# Side-chain substitutions in a nanobody directed at a polyhydroxyalkanoic acid system protein

A surface that sets hydrocarbon beside charge poses a double problem: a binder has to shield nonpolar groups from water without burying charged ones unpartnered. The site on this target, a polyhydroxyalkanoic acid system protein from Sphingomonadales, combined a nonpolar patch with a helical stretch bearing glutamate, lysine and arginine.

Target sequence, possibly a single domain: MATPTVIDIPHTLGRDEAIRRMERGVGKLASHIPGGAATVTHSWPSAERLALTVATMGVEVPCTVDAEDNRLRVTLHLPGMVSLMSGPIAAIVEKQGERLMLDDKADRTI

Starting nanobody: QVQLQESGGGLVQPGGSLRLSCAASGFTYDNYVDYWVRQAPEKGLEWVSTIDESGDRTYYKDSVKGRFTVSRDNAKNTLYLQMNSLKPEDAAQYYCAKIDVDEGLPRLLAGGLGYRGQGTQVTVSS

Modelled complex:
Amino acid sequence: MATPTVIDIPHTLGRDEAIRRMERGVGKLASHIPGGAATVTHSWPSAERLALTVATMGVEVPCTVDAEDNRLRVTLHLPGMVSLMSGPIAAIVEKQGERLMLDDKADRTI
Amino acid sequence: QVQLQESGGGLVQPGGSLRLSCAASGFTYDNYVDYWVRQAPEKGLEWVSTIDESGDRTYYKDSVKGRFTVSRDNAKNTLYLQMNSLKPEDAAQYYCAKIDVDEGLPRLLAGGLGYRGQGTQVTVSS
């Protein structure tokens, strides 16, 4: 039984704004997978919990993102050999989540 | 042409110290997570330590926490691993690696490493 990898991503937005950013970001996450060899499915088991499954190369990674007032809590269920790389995986996830929580500014104008 | 070159390995007694360096060249911008992996004979690669591009966040495998310190010198494009209180089980070929923050997750999930150097040998003997 593998211990899940938990990443806490701090923010100062409050839970409701964090949820809104998660809603906007989930569509963009699917489009950021290069090469087209991976799929992302998602659902919302509750208002504050996003459930994702990333599937690539015969590997499925279930994960959840819980929005809280001052953090996102990401839980990854990394399979077998992939769990050996939990460190760099956690670092990437933390940086991407931090970028998702940045303020929307004029440099994002279409 | 990007390159990573490790150095600083060697022979050390149990309880001794080494500092590994990883010189990066050819990278035109910094959007990478840097990390150290190691491989002992007859074993797969084992992640050791990770540092983000800013240097603000560090991550360690539990068995090396308190003994190893990862750091970066962005002016020199160099990654370091300070290894203290070395044990026989730390003996391995050590590699530095860089993985792109935006494109790296699918590669890691598929078993890739991103960019990796040729490695430097650490031997711990009594």

Residues were numbered sequentially along each chain, without an antibody scheme. All structures and outcomes came from a structure prediction model, and real binding may differ. Each round was compared with the working design, the best obtained up to that point.

## 1. V33T and R57S

V33T with R57S made the nanobody less likely to bind, by the model. In CDR1, Val33 had rested against target Ala91, whereas threonine only grazed Ala91 and Ile92. In CDR2, serine gave up the salt bridges from Arg57 to target Glu94 and Glu98. Either loss could have mattered, and neither substitution was kept.

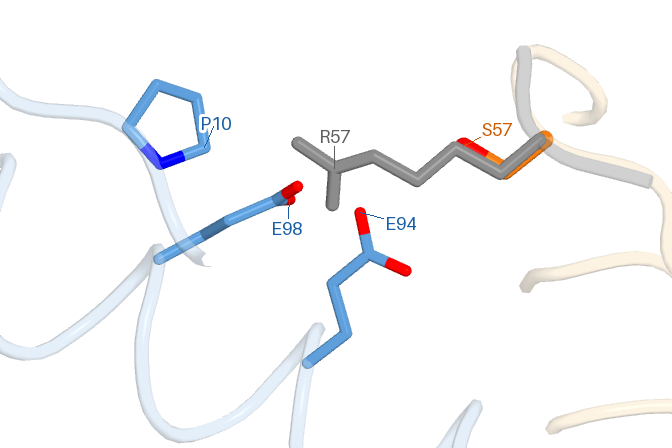
Binder R57S near target Glu94 and Glu98, with the old side chain gray, the new one orange and target residues blue. The close-ups each come from a single predicted structure, whose polar contacts are dashed; the text counts only contacts that most of the models share.

## 2. I99F and A110Y

With I99F and A110Y in CDR3, predicted binding became far less likely, and the pair was discarded. Binder Ile99 had touched target Ile92, and binder Ala110 target Met57. The variant could not be placed reliably, so crowding by the aromatic rings remained a conjecture.

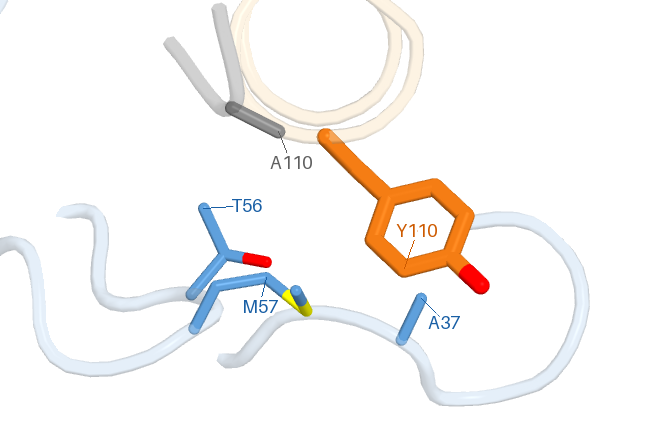
Binder A110Y beside target Ala37, Thr56 and Met57.

## 3. R57H and L108M

Combining R57H and L108M left the modelled likelihood of binding about the same. Histidine hydrogen-bonded to target Glu94 and Glu98 in place of arginine's salt bridges. Methionine preserved leucine's contacts with target Pro88 and Ile89 and added Met85, while binder Val33 reached target Ile92. These exchanges may have been neutral or offsetting, and the starting design was retained.

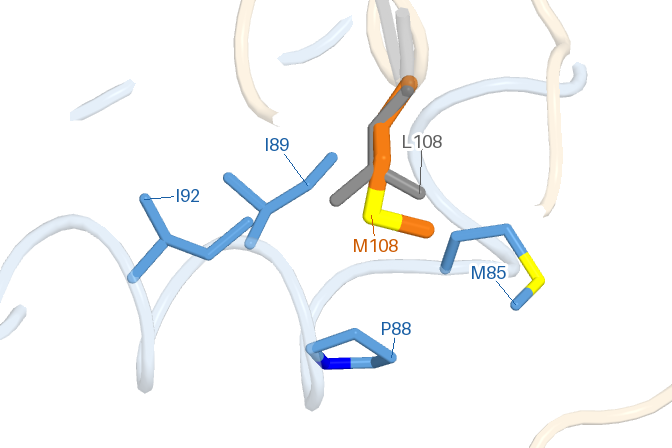
Binder L108M among target Met85, Pro88, Ile89 and Ile92.

## 4. Y35R

The model judged Y35R far less likely to bind, and tyrosine stayed. Binder Tyr35, in CDR1, had lain against target Met85 and Pro88. Arginine yielded no dependable arrangement, plausibly because these nonpolar neighbors could not compensate a buried charge.

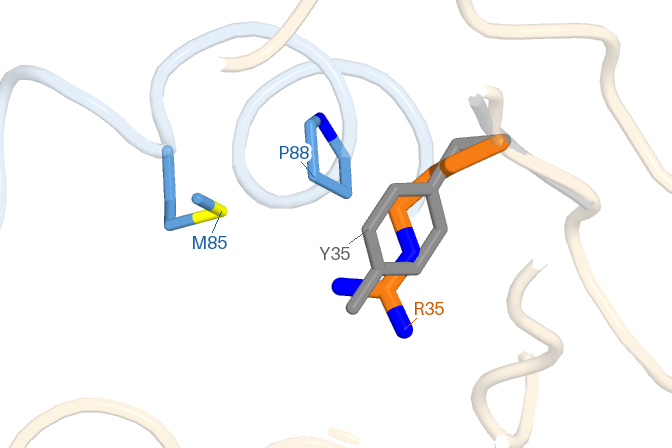
Binder Y35R, overlaid on the working design's pose, with target Met85 and Pro88.

## 5. L109Y

L109Y raised the predicted likelihood of binding and entered the working design. Leucine at this CDR3 position had contacted target Val54, Thr56 and Val61. Tyrosine spanned from target strand residues Val54 and Val61 to helical Val82 and Ile89, suggesting that its ring filled the nonpolar space more completely. Binder Val33 also gained target Pro88, and binder Leu105 gained target Ile92 and Val93.

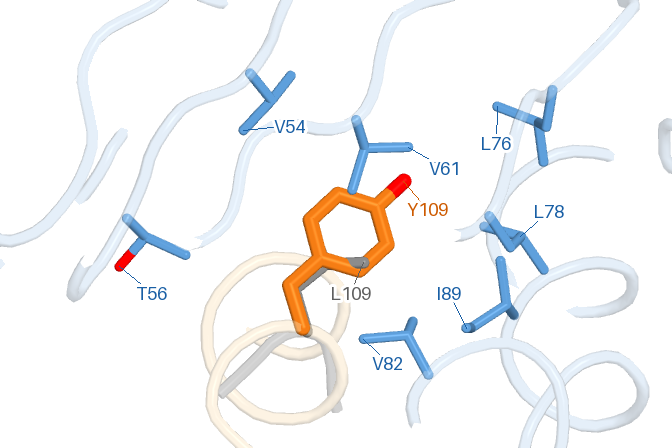
Binder L109Y among target Val54, Thr56, Val61, Val82 and Ile89.

## 6. D102Y and G104F

Together, D102Y and G104F made binding far less likely in the model and were dropped. Binder Asp102 had formed a salt bridge with target Arg99, and binder Gly104 had brushed target Ile92. No trustworthy complex emerged; lost charge, added bulk or reduced loop flexibility might each have contributed.

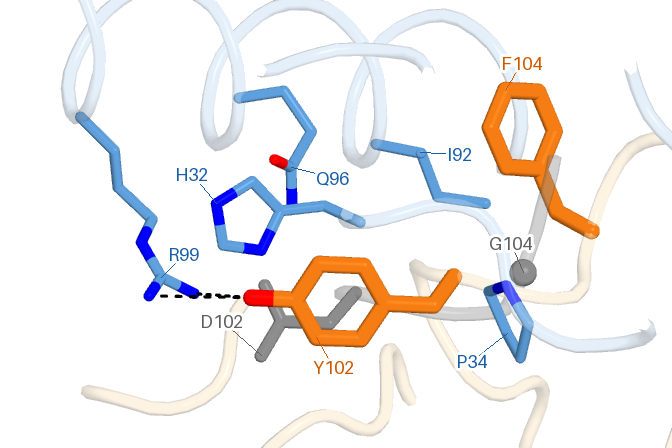
Binder D102Y and G104F with target His32, Pro34, Ile92, Gln96 and Arg99.

## 7. Y35L and Y59L

The variant carrying Y35L and Y59L was predicted to be much less likely to bind and was set aside. Binder Tyr35 had covered target Pro88, while binder Tyr59 had contacted target Ala91 and hydrogen-bonded to Glu94. Leucine lacks tyrosine's flat ring and hydroxyl, but the variant's placement was uncertain and neither substitution could be singled out.

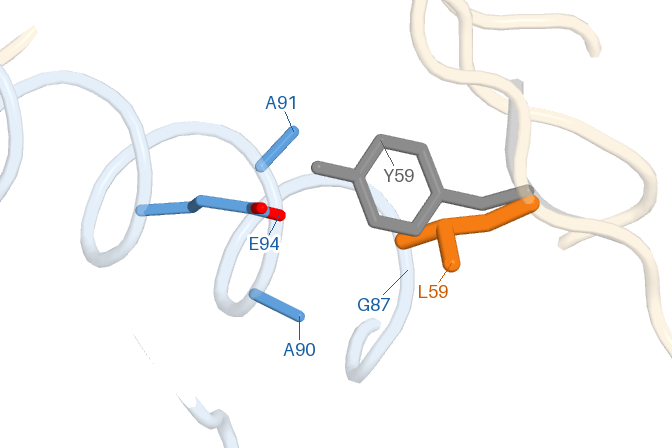
Binder Y59L, overlaid on the working design's pose, with target Gly87, Ala90, Ala91 and Glu94.

## 8. Y59A and D102E

Pairing Y59A with D102E sharply lowered the modelled likelihood of binding, so the working design stood. Alanine removed the ring and hydroxyl that had met target Ala91 and Glu94, and glutamate lengthened the side chain paired with target Arg99. The resulting geometry was too uncertain to interpret.

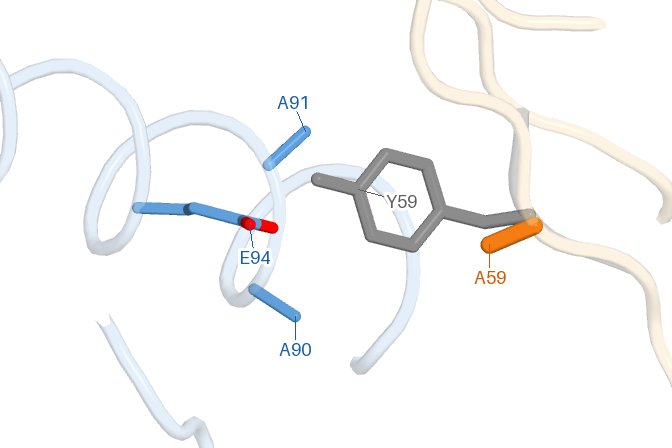
Binder Y59A, overlaid on the working design's pose, with target Ala90, Ala91 and Glu94.

## 9. D102E

D102E alone was less likely to bind, by the model, and was not adopted. The salt bridge to target Arg99 survived, but that between binder Asp52 and target Lys95 disappeared, perhaps because the longer side chain shifted the fit. The milder decline implied that Y59A had contributed to the result in round 8.

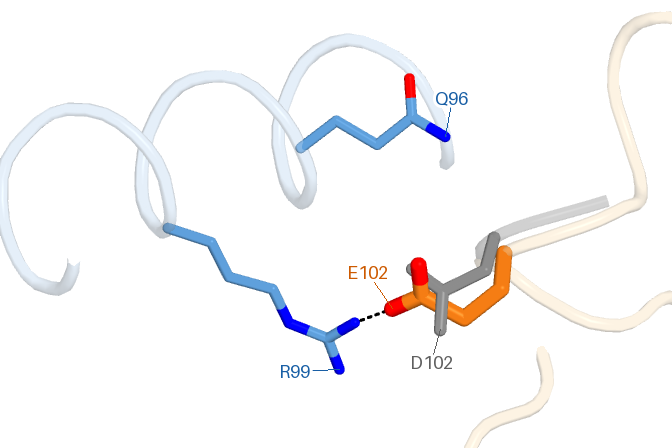
Binder D102E beside target Gln96 and Arg99.

## 10. L105V and Y109R

After L105V and Y109R, the model found binding far less likely, and both were rejected. Binder Leu105 had contacted target Ile89, Ile92 and Val93, and binder Tyr109 target Val54, Val61, Val82 and Ile89. Although no reliable structure resulted, a charge in this greasy patch was probably costly, and valine's shorter reach may have added to the loss.

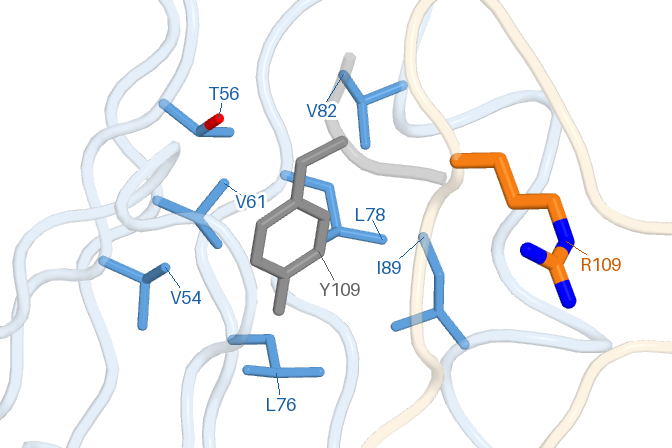
Binder Y109R, overlaid on the working design's pose, with target Val54, Val61, Val82 and Ile89.

## 11. Y35R and E53K

Y35R with E53K was computed to be far less likely to bind and went no further. Binder Tyr35 had met target Pro88, and binder Glu53 had paired with target Arg99; the variant had no well-defined placement. Lysine might have repelled that arginine, but Y35R alone had already caused a large decline.

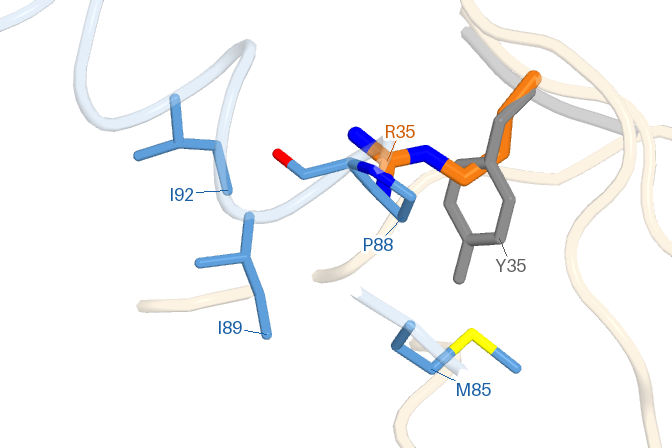
Binder Y35R, overlaid on the working design's pose, with target Met85, Pro88, Ile89 and Ile92.

## 12. V101I and P106L

V101I and P106L made the nanobody more likely to bind, by the model, and both were carried forward. Binder Ile101 kept valine's contact with target Lys95 and backbone hydrogen bond to Gln96, and also leaned on target Arg99. Binder Leu106, like proline, touched target Ala38, while binder Trp47 lost target Met85. Added packing or an altered loop backbone could have explained the gain.

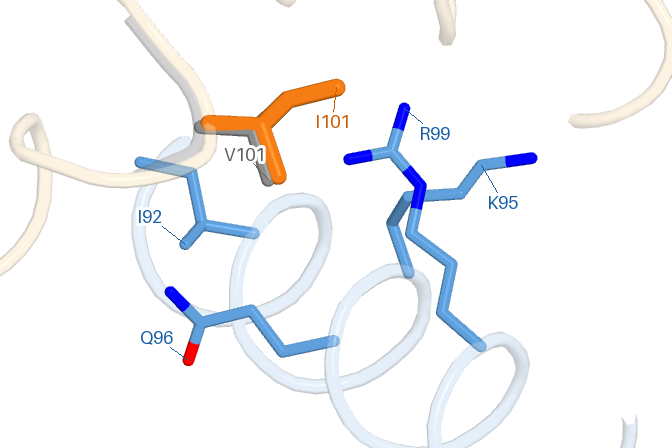
Binder V101I with target Ile92, Lys95, Gln96 and Arg99.

## 13. E53D and G112D

With E53D and G112D, predicted binding became more likely, and both joined the working design. Binder Asp53 retained glutamate's packing against target Lys95 and salt bridge to Arg99, and added a bridge to Lys95. Binder Asp112, like glycine, made no lasting target contact. Binder Val33, Trp47 and Thr50 gained target Ile92, Met85 and Gly87, respectively. The shorter acid may have fitted better, although its effect was not isolated.

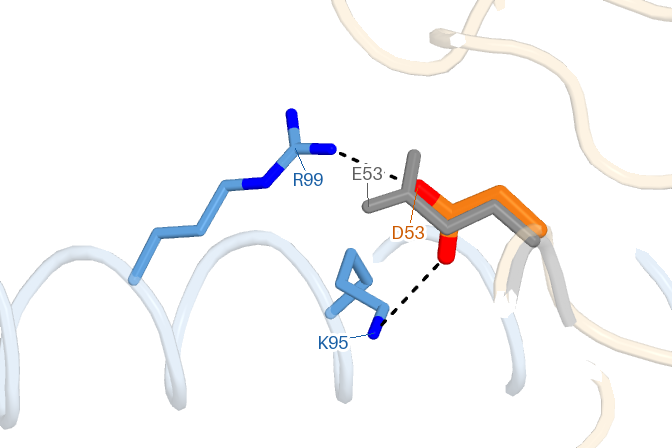
Binder E53D beside target Lys95 and Arg99.

## 14. V33I

V33I was about as likely to bind as the working design, by the model, so valine remained. Valine had contacted target Pro88, Ala91 and Ile92, whereas isoleucine kept only Ala91. Binder Thr50 and Tyr59 also lost target Gly87 and Ala90, respectively. These losses did not explain the unchanged outcome.

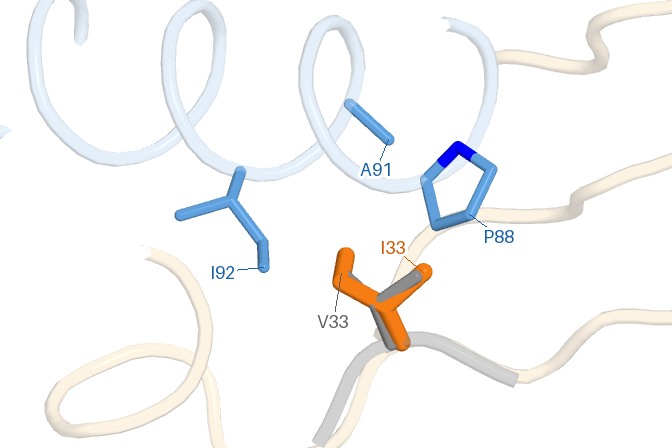
Binder V33I with target Pro88, Ala91 and Ile92.

## 15. Y109L

The reversion Y109L lowered the predicted likelihood of binding, and tyrosine was retained. Leucine still touched target Val54, Thr56 and Val61 but no longer reached Val82 or Ile89. This supported the inference that spanning the strands and helical residues mattered.

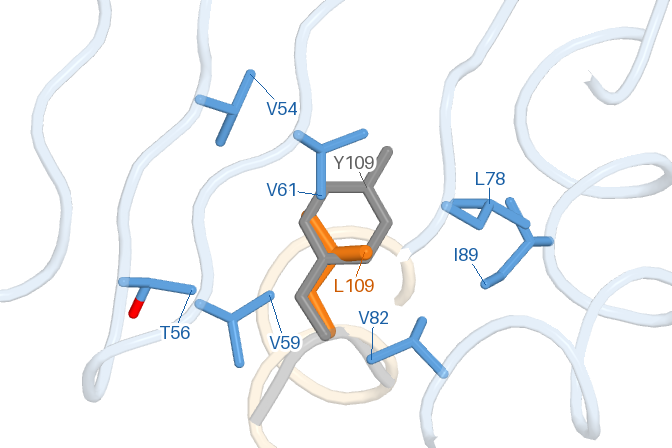
Binder Y109L among target Val54, Thr56, Val61, Val82 and Ile89.

## 16. S54E and L108I

In the model, S54E with L108I was less likely to bind, and neither was kept. Binder Glu54 formed a salt bridge with target Lys95, which serine had scarcely reached. Binder Ile108 held target Met85 and Ile89 but lost Pro88, as did binder Val33. Target Met85 gained binder Tyr35 but lost framework Val37 and Trp47. Disturbed nonpolar packing may have outweighed the new charge pair.

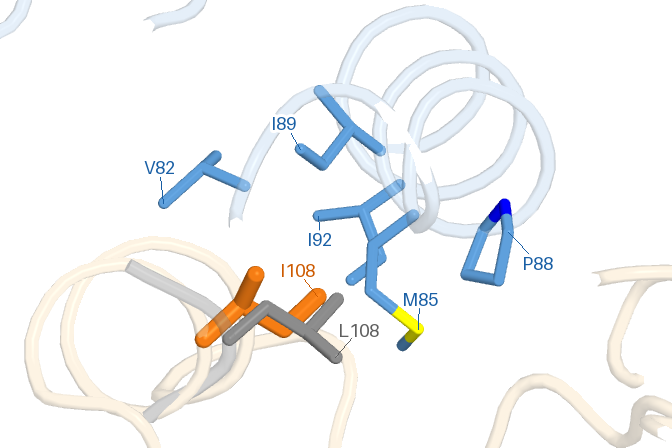
Binder L108I with target Val82, Met85, Pro88, Ile89 and Ile92.

## 17. D52E and I101K

D52E and I101K left the nanobody far less likely to bind, by the model, and were discarded. Binder Asp52 had formed a salt bridge with target Lys95, and binder Ile101 had lain against target Lys95 and Arg99. With no credible complex to inspect, repulsion of the new lysine and a misplaced carboxylate both remained possible.

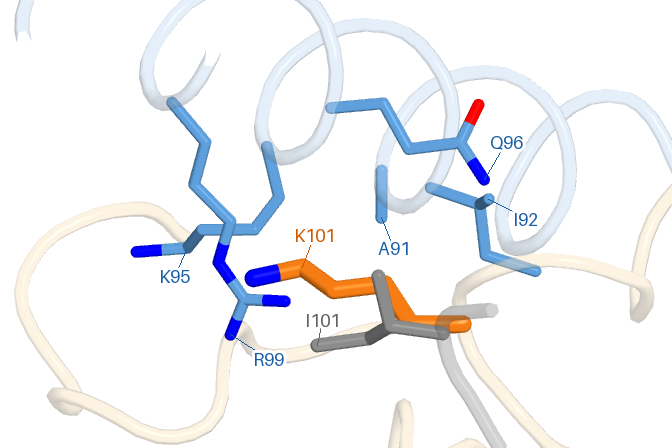
Binder I101K, overlaid on the working design's pose, with target Lys95, Gln96 and Arg99.

## Final design and preferences of the target

The best design, reached in round 13, carried E53D, V101I, P106L, L109Y and G112D. By the model, it was far more likely to bind than the starting nanobody, and its interface was confidently predicted.

Final sequence: QVQLQESGGGLVQPGGSLRLSCAASGFTYDNYVDYWVRQAPEKGLEWVSTIDDSGDRTYYKDSVKGRFTVSRDNAKNTLYLQMNSLKPEDAAQYYCAKIDIDEGLLRLYAGDLGYRGQGTQVTVSS

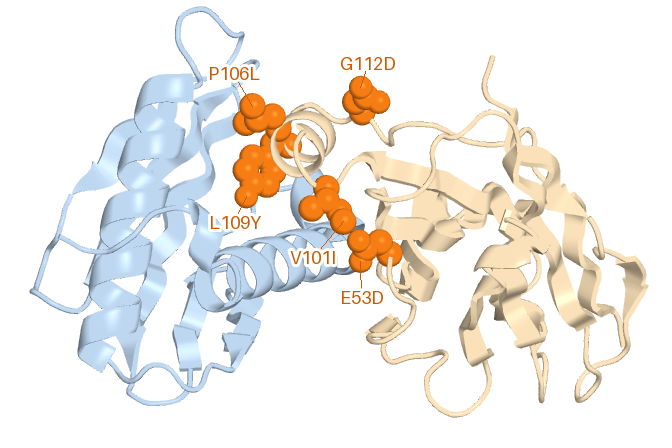
The final complex, with the target pale blue, the binder pale orange and side chains differing from the start shown as orange spheres.

The predictions favored uncharged, largely hydrophobic side chains over the target's nonpolar patch. The clearest case was binder Tyr109, which reached from the target's strands to Val82 and Ile89. Binder Val33, Tyr35, Trp47, Leu105 and Leu108 covered the target surface from Met85 to Val93, and binder Tyr59 combined ring packing with a hydrogen bond to target Glu94.

At the charged end, the predictions favored complementary partners: binder Asp52 and Asp53 toward the basic patch of target Lys95 and Arg99, with aliphatic binder Ile101 alongside. Target Glu94 and Glu98 accepted arginine at binder position 57, or histidine in a paired substitution. Aspartate was preferred to glutamate at binder position 102, although it was not among the final contacts.

The predictions argued against arginine at binder position 35 and against shrinking Tyr109 to leucine. Paired substitutions suggested, less certainly, avoiding positive charge at binder positions 101 and 109, loss of Tyr59, and aromatic bulk at positions 99, 102, 104 and 110.